# Reading an antibody interface through its mutants

The target is an HTH marR-type domain-containing protein.

Target sequence: MRRRMLAQLEPWGITPHHARALRCIGETDRARLRDVADRLRIAARSATEVVDALQEKGLVTREPDPLDRRATLVSPTEDGRRLVEAIDAARAERNAEFFGALTAQDRATLHRILGSLPVE

Starting antibody Fv, with VH and VL each numbered sequentially: VH: QVQLVQSGAEVKKPGASVKVSCKAFGYTFTKSPIHWVRQAPGQGLEWVGWIDPENGYTRYAQKFQGRVTMTRDTSISTAYMELSRLRSDDTAVYYCARQNYSTSLALDSWGQGTMVTVSS VL: DIQMTQSPSSVSASVGDRVTIACQASQYILYFLNWYQQRPGKAPQLLIYAADSLYSGVPSRFSGSGSGTDFTLTINSLQPEDFATYYCQQSGVPPATFGGGTKLEIK

Modelled complex:
């Protein structure tokens, strides 16, 4: 994907798919595993595998849901939160570079296309 | 007890190659990346590259790109660094070190070092 | 690449002294900053990880601080075994770069 974003993931040995899941978990502290699966539109087993990988890398933790012992709550660790922060900063910087490289005509074209989308 | 044991000292002529081994004990070899760091006599530490033993992914410092190859043999928990087309300024102690996710990517265990001397 | 600048390059001190070593990153690295001690003829050893976390078995006279670009290692009440070379290192963005080192010598 972007070179900067890939560099941030490389030391952790995780994929962009893992990074998206980590961001999802970070947006909802103590998220239920099933809710993570639903938001990512993946099977429950796939969500379990991704969370297993993130936990192995020290980026998330699990705990049983005290209100439903069949459910698992997932939260980011300090390293997980910092990694999401670094990823978001790199994406913001890369987006600024990308849009700064567009010509005025290209920017006008993009604004026109976006303005033609349905409001409702 | 985590331990990294490296192969013995080597004396090489310019233009030759050297392959240093690093055998891991006391942890699951595939779960932690191995870094290679060198130190020329009287000088500081210089990062050479790293390998993820799980999948064999590598990254090398630009200075060594095209001359270094890092590999591993998971069946014997051993990482290797091969440096080709040796020059006298490659004379250094070469260390392997384990990256640990529980210490936020720090290098928490180091091999004893392998002295490589390149002389004509 | 992220450049790590250590200062001073060397320092002379006596047993019992307090010593402070600085490390500056050329760009923001969050808290992925580690400190290593290297005694003469030995491999480096981890002292501090994540800027301020003391590694297992390291004496409490060692402490780390800082975030972003400016980091400090402090050694309180120097002991004879502390006369060594100290390196900072960032580990968050490849290549994992080291500072130039600070040699701590007996006065």
């Amino acid at each position: 994907m972007r070179r900067r974003m890939l560099a941030q993931l490389e030391p952790w040995g995780i994929t962009p798919h893992h990074a998206r899941a980590l961001r999802c978990i970070g947006e909802t502290d103590r998220a239920r595993l099933r809710d993570v699966a639903d938001r990512l539109r993946i099977a429950a087993r796939s969500a379990t595998e991704v969370v297993d990988a993130l936990q192995e890398k020290g980026l998330v933790t699990r705990e049983p849901d005290p209100l439903d012992r069949r459910a698992t709550l997932v939260s980011p660790t300090e390293d997980g939160r910092r990694l999401v922060e670094a990823i978001d900063a790199a994406r913001a910087e890369r987006n600024a570079e990308f849009f700064g490289a567009l010509t005025a005509q290209d920017r006008a074209t993009l604004h026109r296309i976006l303005g033609s989308l349905p409001v409702e | 007890q985590v331990q990294l044991v490296q192969s013995g000292a080597e004396v090489k002529k310019p233009g030759a190659s050297v392959k240093v081994s690093c055998k891991a004990f006391g942890y699951t070899f595939t779960k932690s990346p191995i870094h290679w760091v060198r130190q020329a006599p009287g000088q500081g530490l210089e990062w050479v590259g790293w390998i993820d033993p799980e999948n064999g992914y590598t990254r090398y410092a630009q200075k060594f790109q095209g001359r270094v190859t890092m590999t591993r043999d998971t069946s014997i928990s051993t990482a290797y660094m091969e440096l080709s087309r040796l020059r006298s300024d490659d004379t250094a102690v070469y260390y392997c070190a384990r990256q640990n996710y529980s210490t936020s990517l720090a290098l928490d265990s180091w091999g004893q070092g392998t002295m490589v001397t390149v002389s004509s | 690449d992220i450049q790590m600048t250590q200062s001073p390059s060397s320092v002379s001190a006596s047993v019992g002294d307090r010593v402070t070593i600085a490390c500056q990153a050329s760009q923001y690295i969050l808290y992925f900053l580690n400190w290593y001690q290297q005694r003469p003829g030995k491999a480096p050893q981890l002292l501090i990880y994540a800027a301020d976390s003391l590694y297992s078995g390291v004496p409490s006279r060692f402490s780390g601080s800082g975030s972003g670009t400016d980091f400090t290692l402090t050694i309180n009440s120097l002991q004879p075994e502390d006369f060594a070379t100290y390196y900072c290192q960032q580990s968050g963005v490849p290549p994992a770069t080291f500072g130039g080192g600070t040699k701590l010598e007996i006065k």

All structures and binding effects here come from computation rather than measurement.

## Around target Pro11 and Trp12

VL Pro94, in CDR-L3, rests against target Ala7, Glu10 and Pro11. What is leucine in its place likely to do to binding?

Prediction: Likely enhance it, making this mutant the incumbent, the best design so far and the base for further mutations. Leucine keeps Glu10 and Pro11 but leaves Ala7, while target Glu10 loses a hydrogen bond from VH Trp50 and packing from VH Arg59. These losses do not explain the gain, though removing proline may let the loop settle more comfortably.

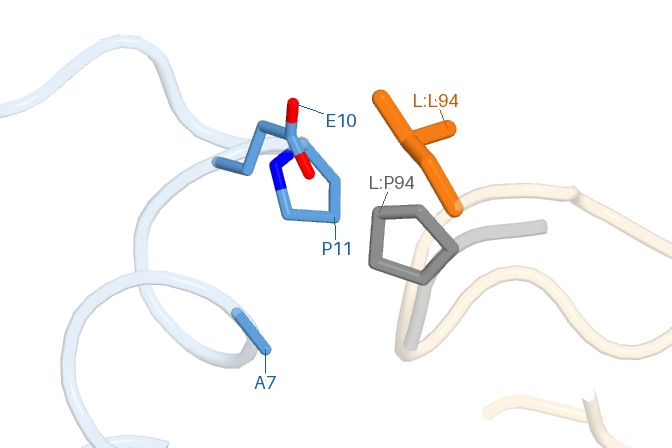
Leucine (orange) in place of VL Pro94 (gray), with target Ala7, Glu10 and Pro11 (blue). Only one of the repeated predictions is pictured each time, with dashes for its possible hydrogen bonds; the text goes by what most predictions agree on, which may be fewer bonds.

In CDR-H3, VH Tyr101 lies against target Trp12 and Lys57 and hydrogen-bonds to the lysine, while VH Ser104 hydrogen-bonds to target Asp79. How do tryptophan in place of Tyr101 and aspartate in place of Ser104 change binding?

Prediction: They erode it severely, and the incumbent stays. Neither new side chain can be placed reliably. Aspartate may repel Asp79 and tryptophan may crowd its neighbours, but the two effects cannot be separated.

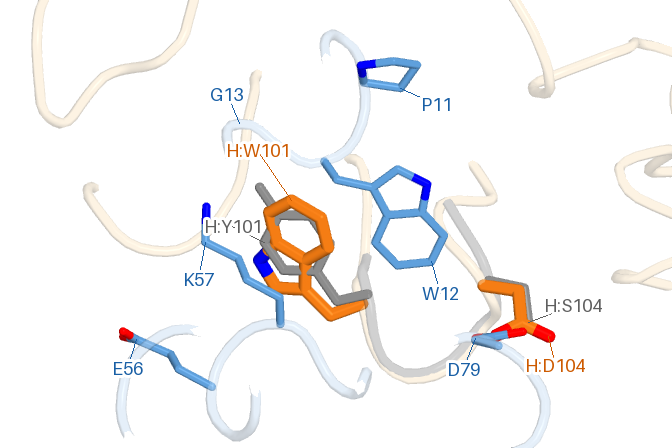
Tryptophan in place of VH Tyr101 and aspartate in place of VH Ser104, overlaid on the incumbent's pose near target Trp12, Lys57 and Asp79.

VH Leu105, also in CDR-H3, nestles against target Pro11 and Trp12. Is phenylalanine in its place positive, negative or null for affinity?

Prediction: Strongly negative, most likely, so leucine remains. No dependable bound structure emerges, but the rigid ring may be too large for the space leucine fills.

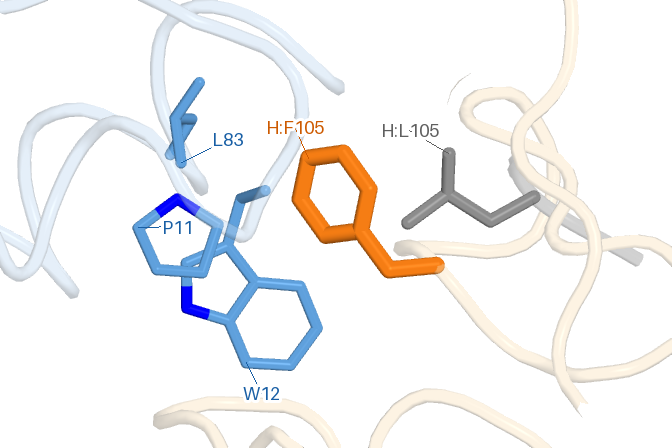
Phenylalanine in place of VH Leu105, with target Pro11, Trp12 and Leu83.

## CDR-L1 and the helix around target Arg82

VL Leu30 touches target Glu85 and Ala86. Would valine in its place be a step backward?

Prediction: No, a step forward, and this mutant becomes the incumbent. Valine holds both contacts and adds target Arg82, although VH Lys31 stops leaning on target Glu56. The shorter, branched side chain may fit more neatly against the helix.

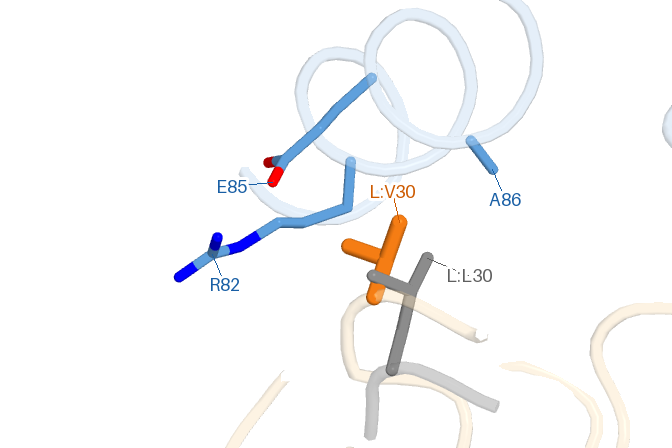
Valine in place of VL Leu30, with target Arg82, Glu85 and Ala86.

VL Tyr31 lies across target Glu78, Asp79 and Arg82, hydrogen-bonding to the side chain and backbone of Asp79. Does glycine in its place improve recognition of the target?

Prediction: No, recognition is about the same, and the incumbent stands. Glycine makes no lasting contact, while VH Lys31 settles back against target Glu56. The tyrosine's hydrogen bonds may be worth little more than the bonds to water they replace.

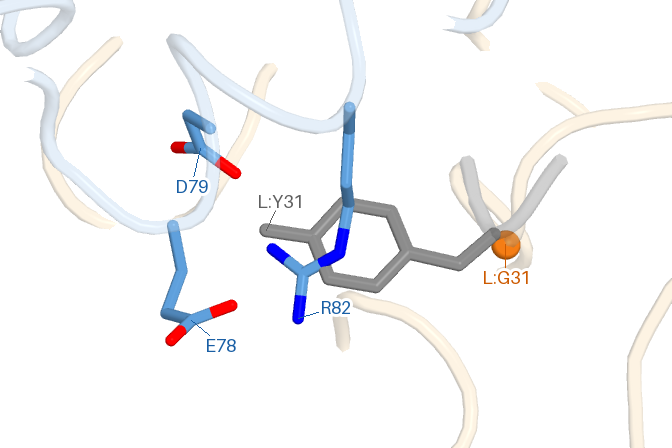
Glycine in place of VL Tyr31, with target Glu78, Asp79 and Arg82.

The next mutant has asparagine in place of that same VL Tyr31, plus isoleucine in place of VL Ser91, a CDR-L3 residue that grazes target Pro11. What is the pair likely to do to binding?

Prediction: Likely nothing much, so neither is kept. Asparagine retains only target Arg82, and isoleucine still just brushes Pro11. VH Lys31 and Trp50 gain packing against target Glu56 and Glu10, respectively, which may offset any loss.

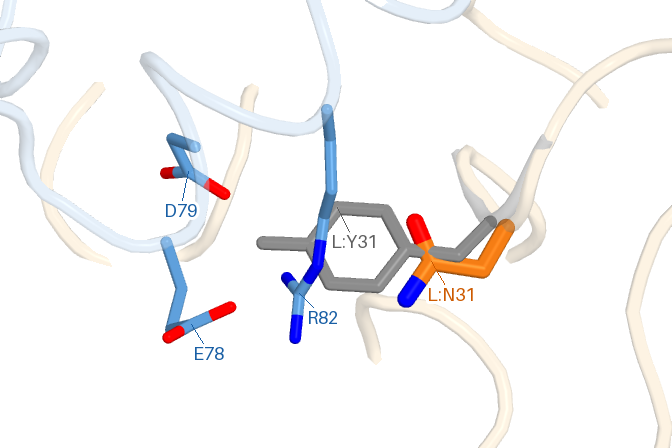
Asparagine in place of VL Tyr31, with target Glu78, Asp79 and Arg82.

VL Tyr28 hydrogen-bonds to target Glu85 and touches Ala89. How does binding change with arginine in its place, together with asparagine in place of VL Tyr31, the partner of target Asp79?

Prediction: It stays much as it is, and so does the incumbent. Arginine finds no stable partner, and asparagine only skims target Arg82. The same VH Lys31 and Trp50 contacts appear, and VH Tyr101 gains a hydrogen bond to the backbone of target Trp12. Both VL tyrosines seem replaceable.

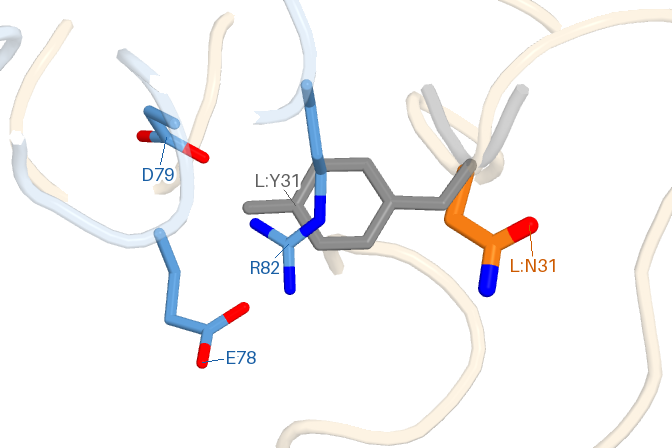
Asparagine in place of VL Tyr31 in the mutant that also carries VL Arg28, with target Glu78, Asp79 and Arg82.

## The loops facing target Glu10 to Trp12

With VL Val30 now present, VH Leu105 still sits against target Pro11 and Trp12. In this setting, does phenylalanine in place of Leu105 rate as positive, negative or null for affinity?

Prediction: Strongly negative, most likely, and it is dropped. The ring meets target Trp12 and Leu59, and a backbone hydrogen bond forms with Trp12, but the antibody shifts position. Despite some new contacts elsewhere, VH Tyr101 leaves Trp12, and VH Gln99 and VL Tyr31 lose their hydrogen bonds to the target backbone. The extra bulk probably fits only by displacing its neighbours.

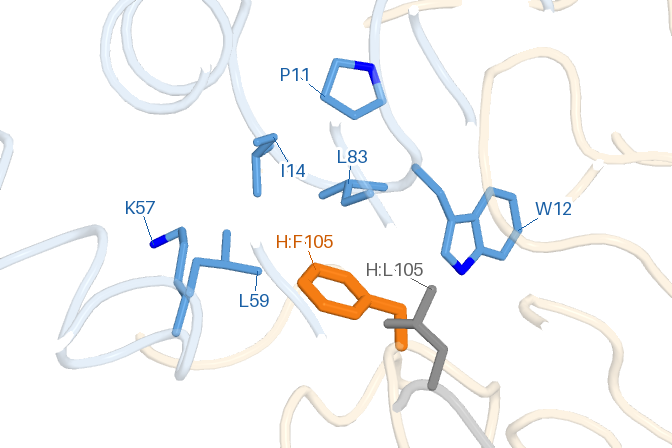
Phenylalanine in place of VH Leu105, with target residues including Pro11, Trp12 and Leu59.

VH Tyr57, in CDR-H2, both touches and hydrogen-bonds to target Glu10. Would tryptophan in its place set the binder back?

Prediction: No, it is more like standing still, and the incumbent holds. Tryptophan has no consistent contact with the target, suggesting that the tyrosine's hold on Glu10 adds little.

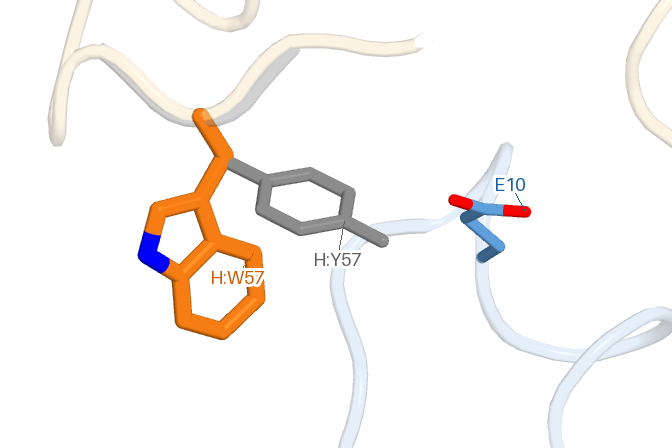
Tryptophan in place of VH Tyr57, with target Glu10.

VH Tyr57 and VL Tyr31 hydrogen-bond to target Glu10 and Asp79, respectively. Does recognition improve with asparagine in place of Tyr57 and glycine in place of Tyr31?

Prediction: No, it is essentially unaffected, and neither mutation is adopted. Both positions lose touch with the target. VH Trp50 and Arg59 close in on target Glu10, and VH Lys31 on target Glu56, perhaps compensating.

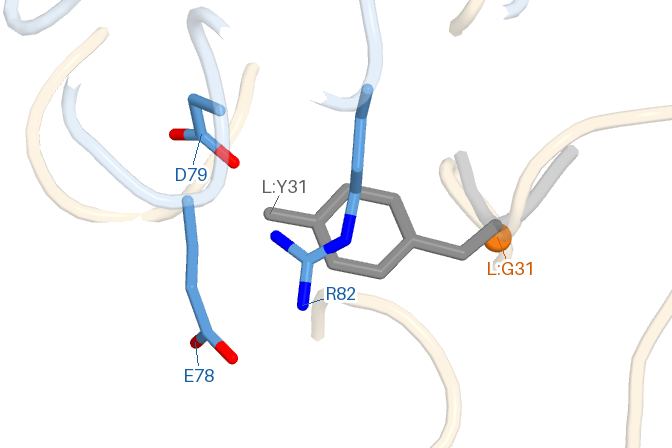
Glycine in place of VL Tyr31 in the mutant that also carries VH Asn57, with target Glu78, Asp79 and Arg82.

VL Leu94 rests on target Glu10 and Pro11. What is isoleucine in its place likely to do to binding?

Prediction: Likely very little, so leucine stays. Isoleucine touches the same pair, as VH Trp50 now does, and VH Lys31 regains its packing with target Glu56. Two similarly sized hydrophobic side chains appear to serve equally well.

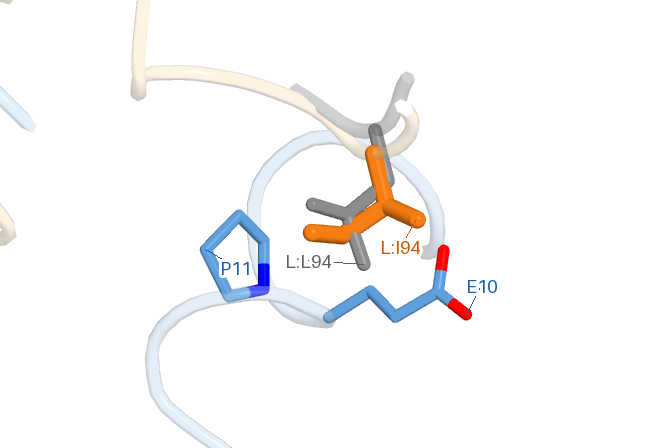
Isoleucine in place of VL Leu94, with target Glu10 and Pro11.

## Target Gln8 and the rings beside target Trp12

VH Thr103, in CDR-H3, has no regular target contact, and VL Gly92, in CDR-L3, lightly brushes target Ala7, Gln8 and Pro11. How does leucine in place of each change binding?

Prediction: It boosts binding, and the double mutant becomes the incumbent. VL Leu92 presses against target Gln8, VH Leu103 still has no settled partner, and VH Ser104 gains a backbone hydrogen bond to target Asp79. Filling space beside Gln8 could help, as could a subtle reshaping of CDR-H3, so neither mutation can claim the credit alone.

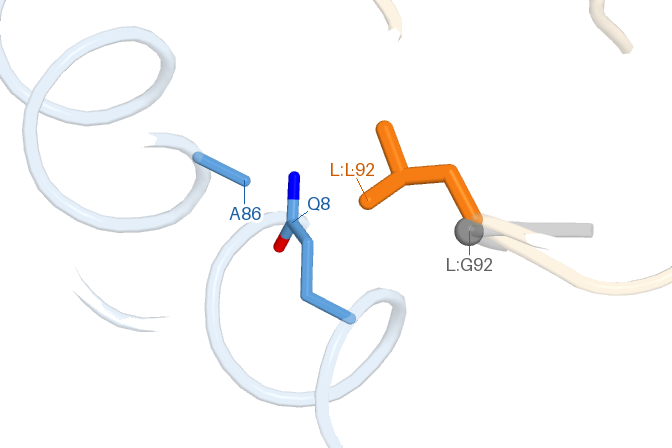
Leucine in place of VL Gly92, with target Gln8 and Ala86.

In CDR-L1, VL Phe32 sits among target Trp12, Arg82 and Leu83, while VL Tyr31 touches target Glu78 and Arg82 and hydrogen-bonds to Asp79. Do glycine in place of Tyr31 and leucine in place of Phe32 improve recognition?

Prediction: No, recognition worsens, and the incumbent remains. Glycine loses contact, leucine reaches only Arg82, and VL Leu94 slips off target Pro11. Since this glycine is tolerated in earlier designs, the missing phenylalanine ring is the likelier cause, though this mutant does not isolate it.

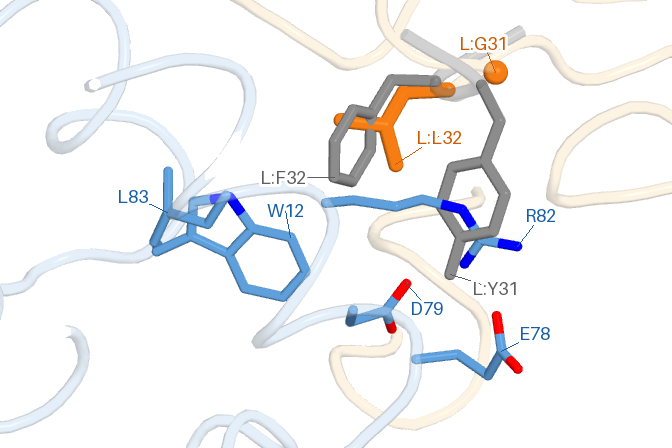
Glycine in place of VL Tyr31 and leucine in place of VL Phe32, with target residues including Trp12, Asp79, Arg82 and Leu83.

VL Phe32 spans target Trp12, Arg82 and Leu83. Is isoleucine in its place, with no other mutation, positive, negative or null for affinity?

Prediction: Strongly negative, most likely, so phenylalanine stays. Isoleucine fails to engage the target steadily, VL Val30 loses target Arg82, and VL Tyr31 loses target Glu78 and its bond to the Asp79 backbone. A flat ring seems to bridge this surface and support the loop in a way smaller aliphatic side chains cannot.

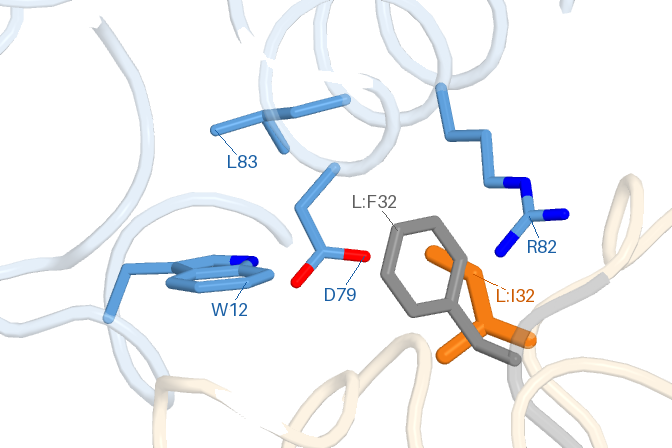
Isoleucine in place of VL Phe32, with target Trp12, Asp79, Arg82 and Leu83.

VH Tyr101 lies against target Trp12 and Lys57. Would threonine in its place be a step backward?

Prediction: Yes, binding worsens, and tyrosine is retained. Threonine touches the same residues, so lost partners do not explain the result. It may simply cover less of their surface.

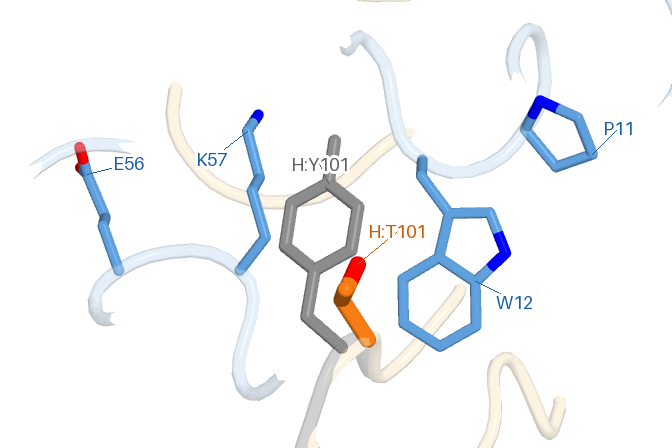
Threonine in place of VH Tyr101, with target Pro11, Trp12, Glu56 and Lys57.

## The whole interface

The best design has valine in place of VL Leu30 and leucine in place of VL Gly92, VL Pro94 and VH Thr103. It is predicted to bind far better than the starting Fv, and its interface is modelled with confidence.

Final sequence: VH: QVQLVQSGAEVKKPGASVKVSCKAFGYTFTKSPIHWVRQAPGQGLEWVGWIDPENGYTRYAQKFQGRVTMTRDTSISTAYMELSRLRSDDTAVYYCARQNYSLSLALDSWGQGTMVTVSS VL: DIQMTQSPSSVSASVGDRVTIACQASQYIVYFLNWYQQRPGKAPQLLIYAADSLYSGVPSRFSGSGSGTDFTLTINSLQPEDFATYYCQQSLVLPATFGGGTKLEIK

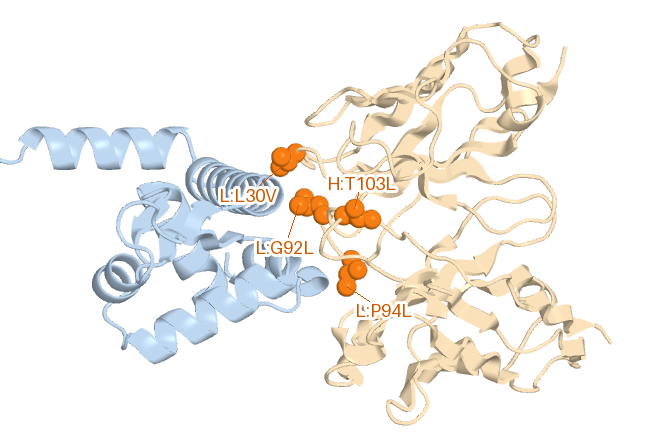
The final complex, with the target pale blue, the antibody pale orange and side chains that differ from the start as orange spheres.

The predictions favor a closely fitted hydrophobic core around target Pro11 and Trp12: leucine at VH 105, tyrosine at VH 101 and phenylalanine at VL 32. Around it they favor compact valine at VL 30, leucine or isoleucine at VL 94, and the leucines at VL 92 and VH 103 taken together.

Polar contacts frame the modelled core. VH Lys31 and Arg59 form salt bridges with target Glu56 and Glu10, while VH Gln99 and Ser104 hydrogen-bond to the target's Pro11 backbone and Asp79, though none of these positions is tested alone. The tyrosines at VL 28, VL 31 and VH 57 can give up their contacts at little predicted cost.

The predictions argue against enlarging VH Leu105 to phenylalanine, pairing tryptophan at VH 101 with aspartate at VH 104, and trading the ring of VL Phe32 or VH Tyr101 for a smaller, non-aromatic side chain.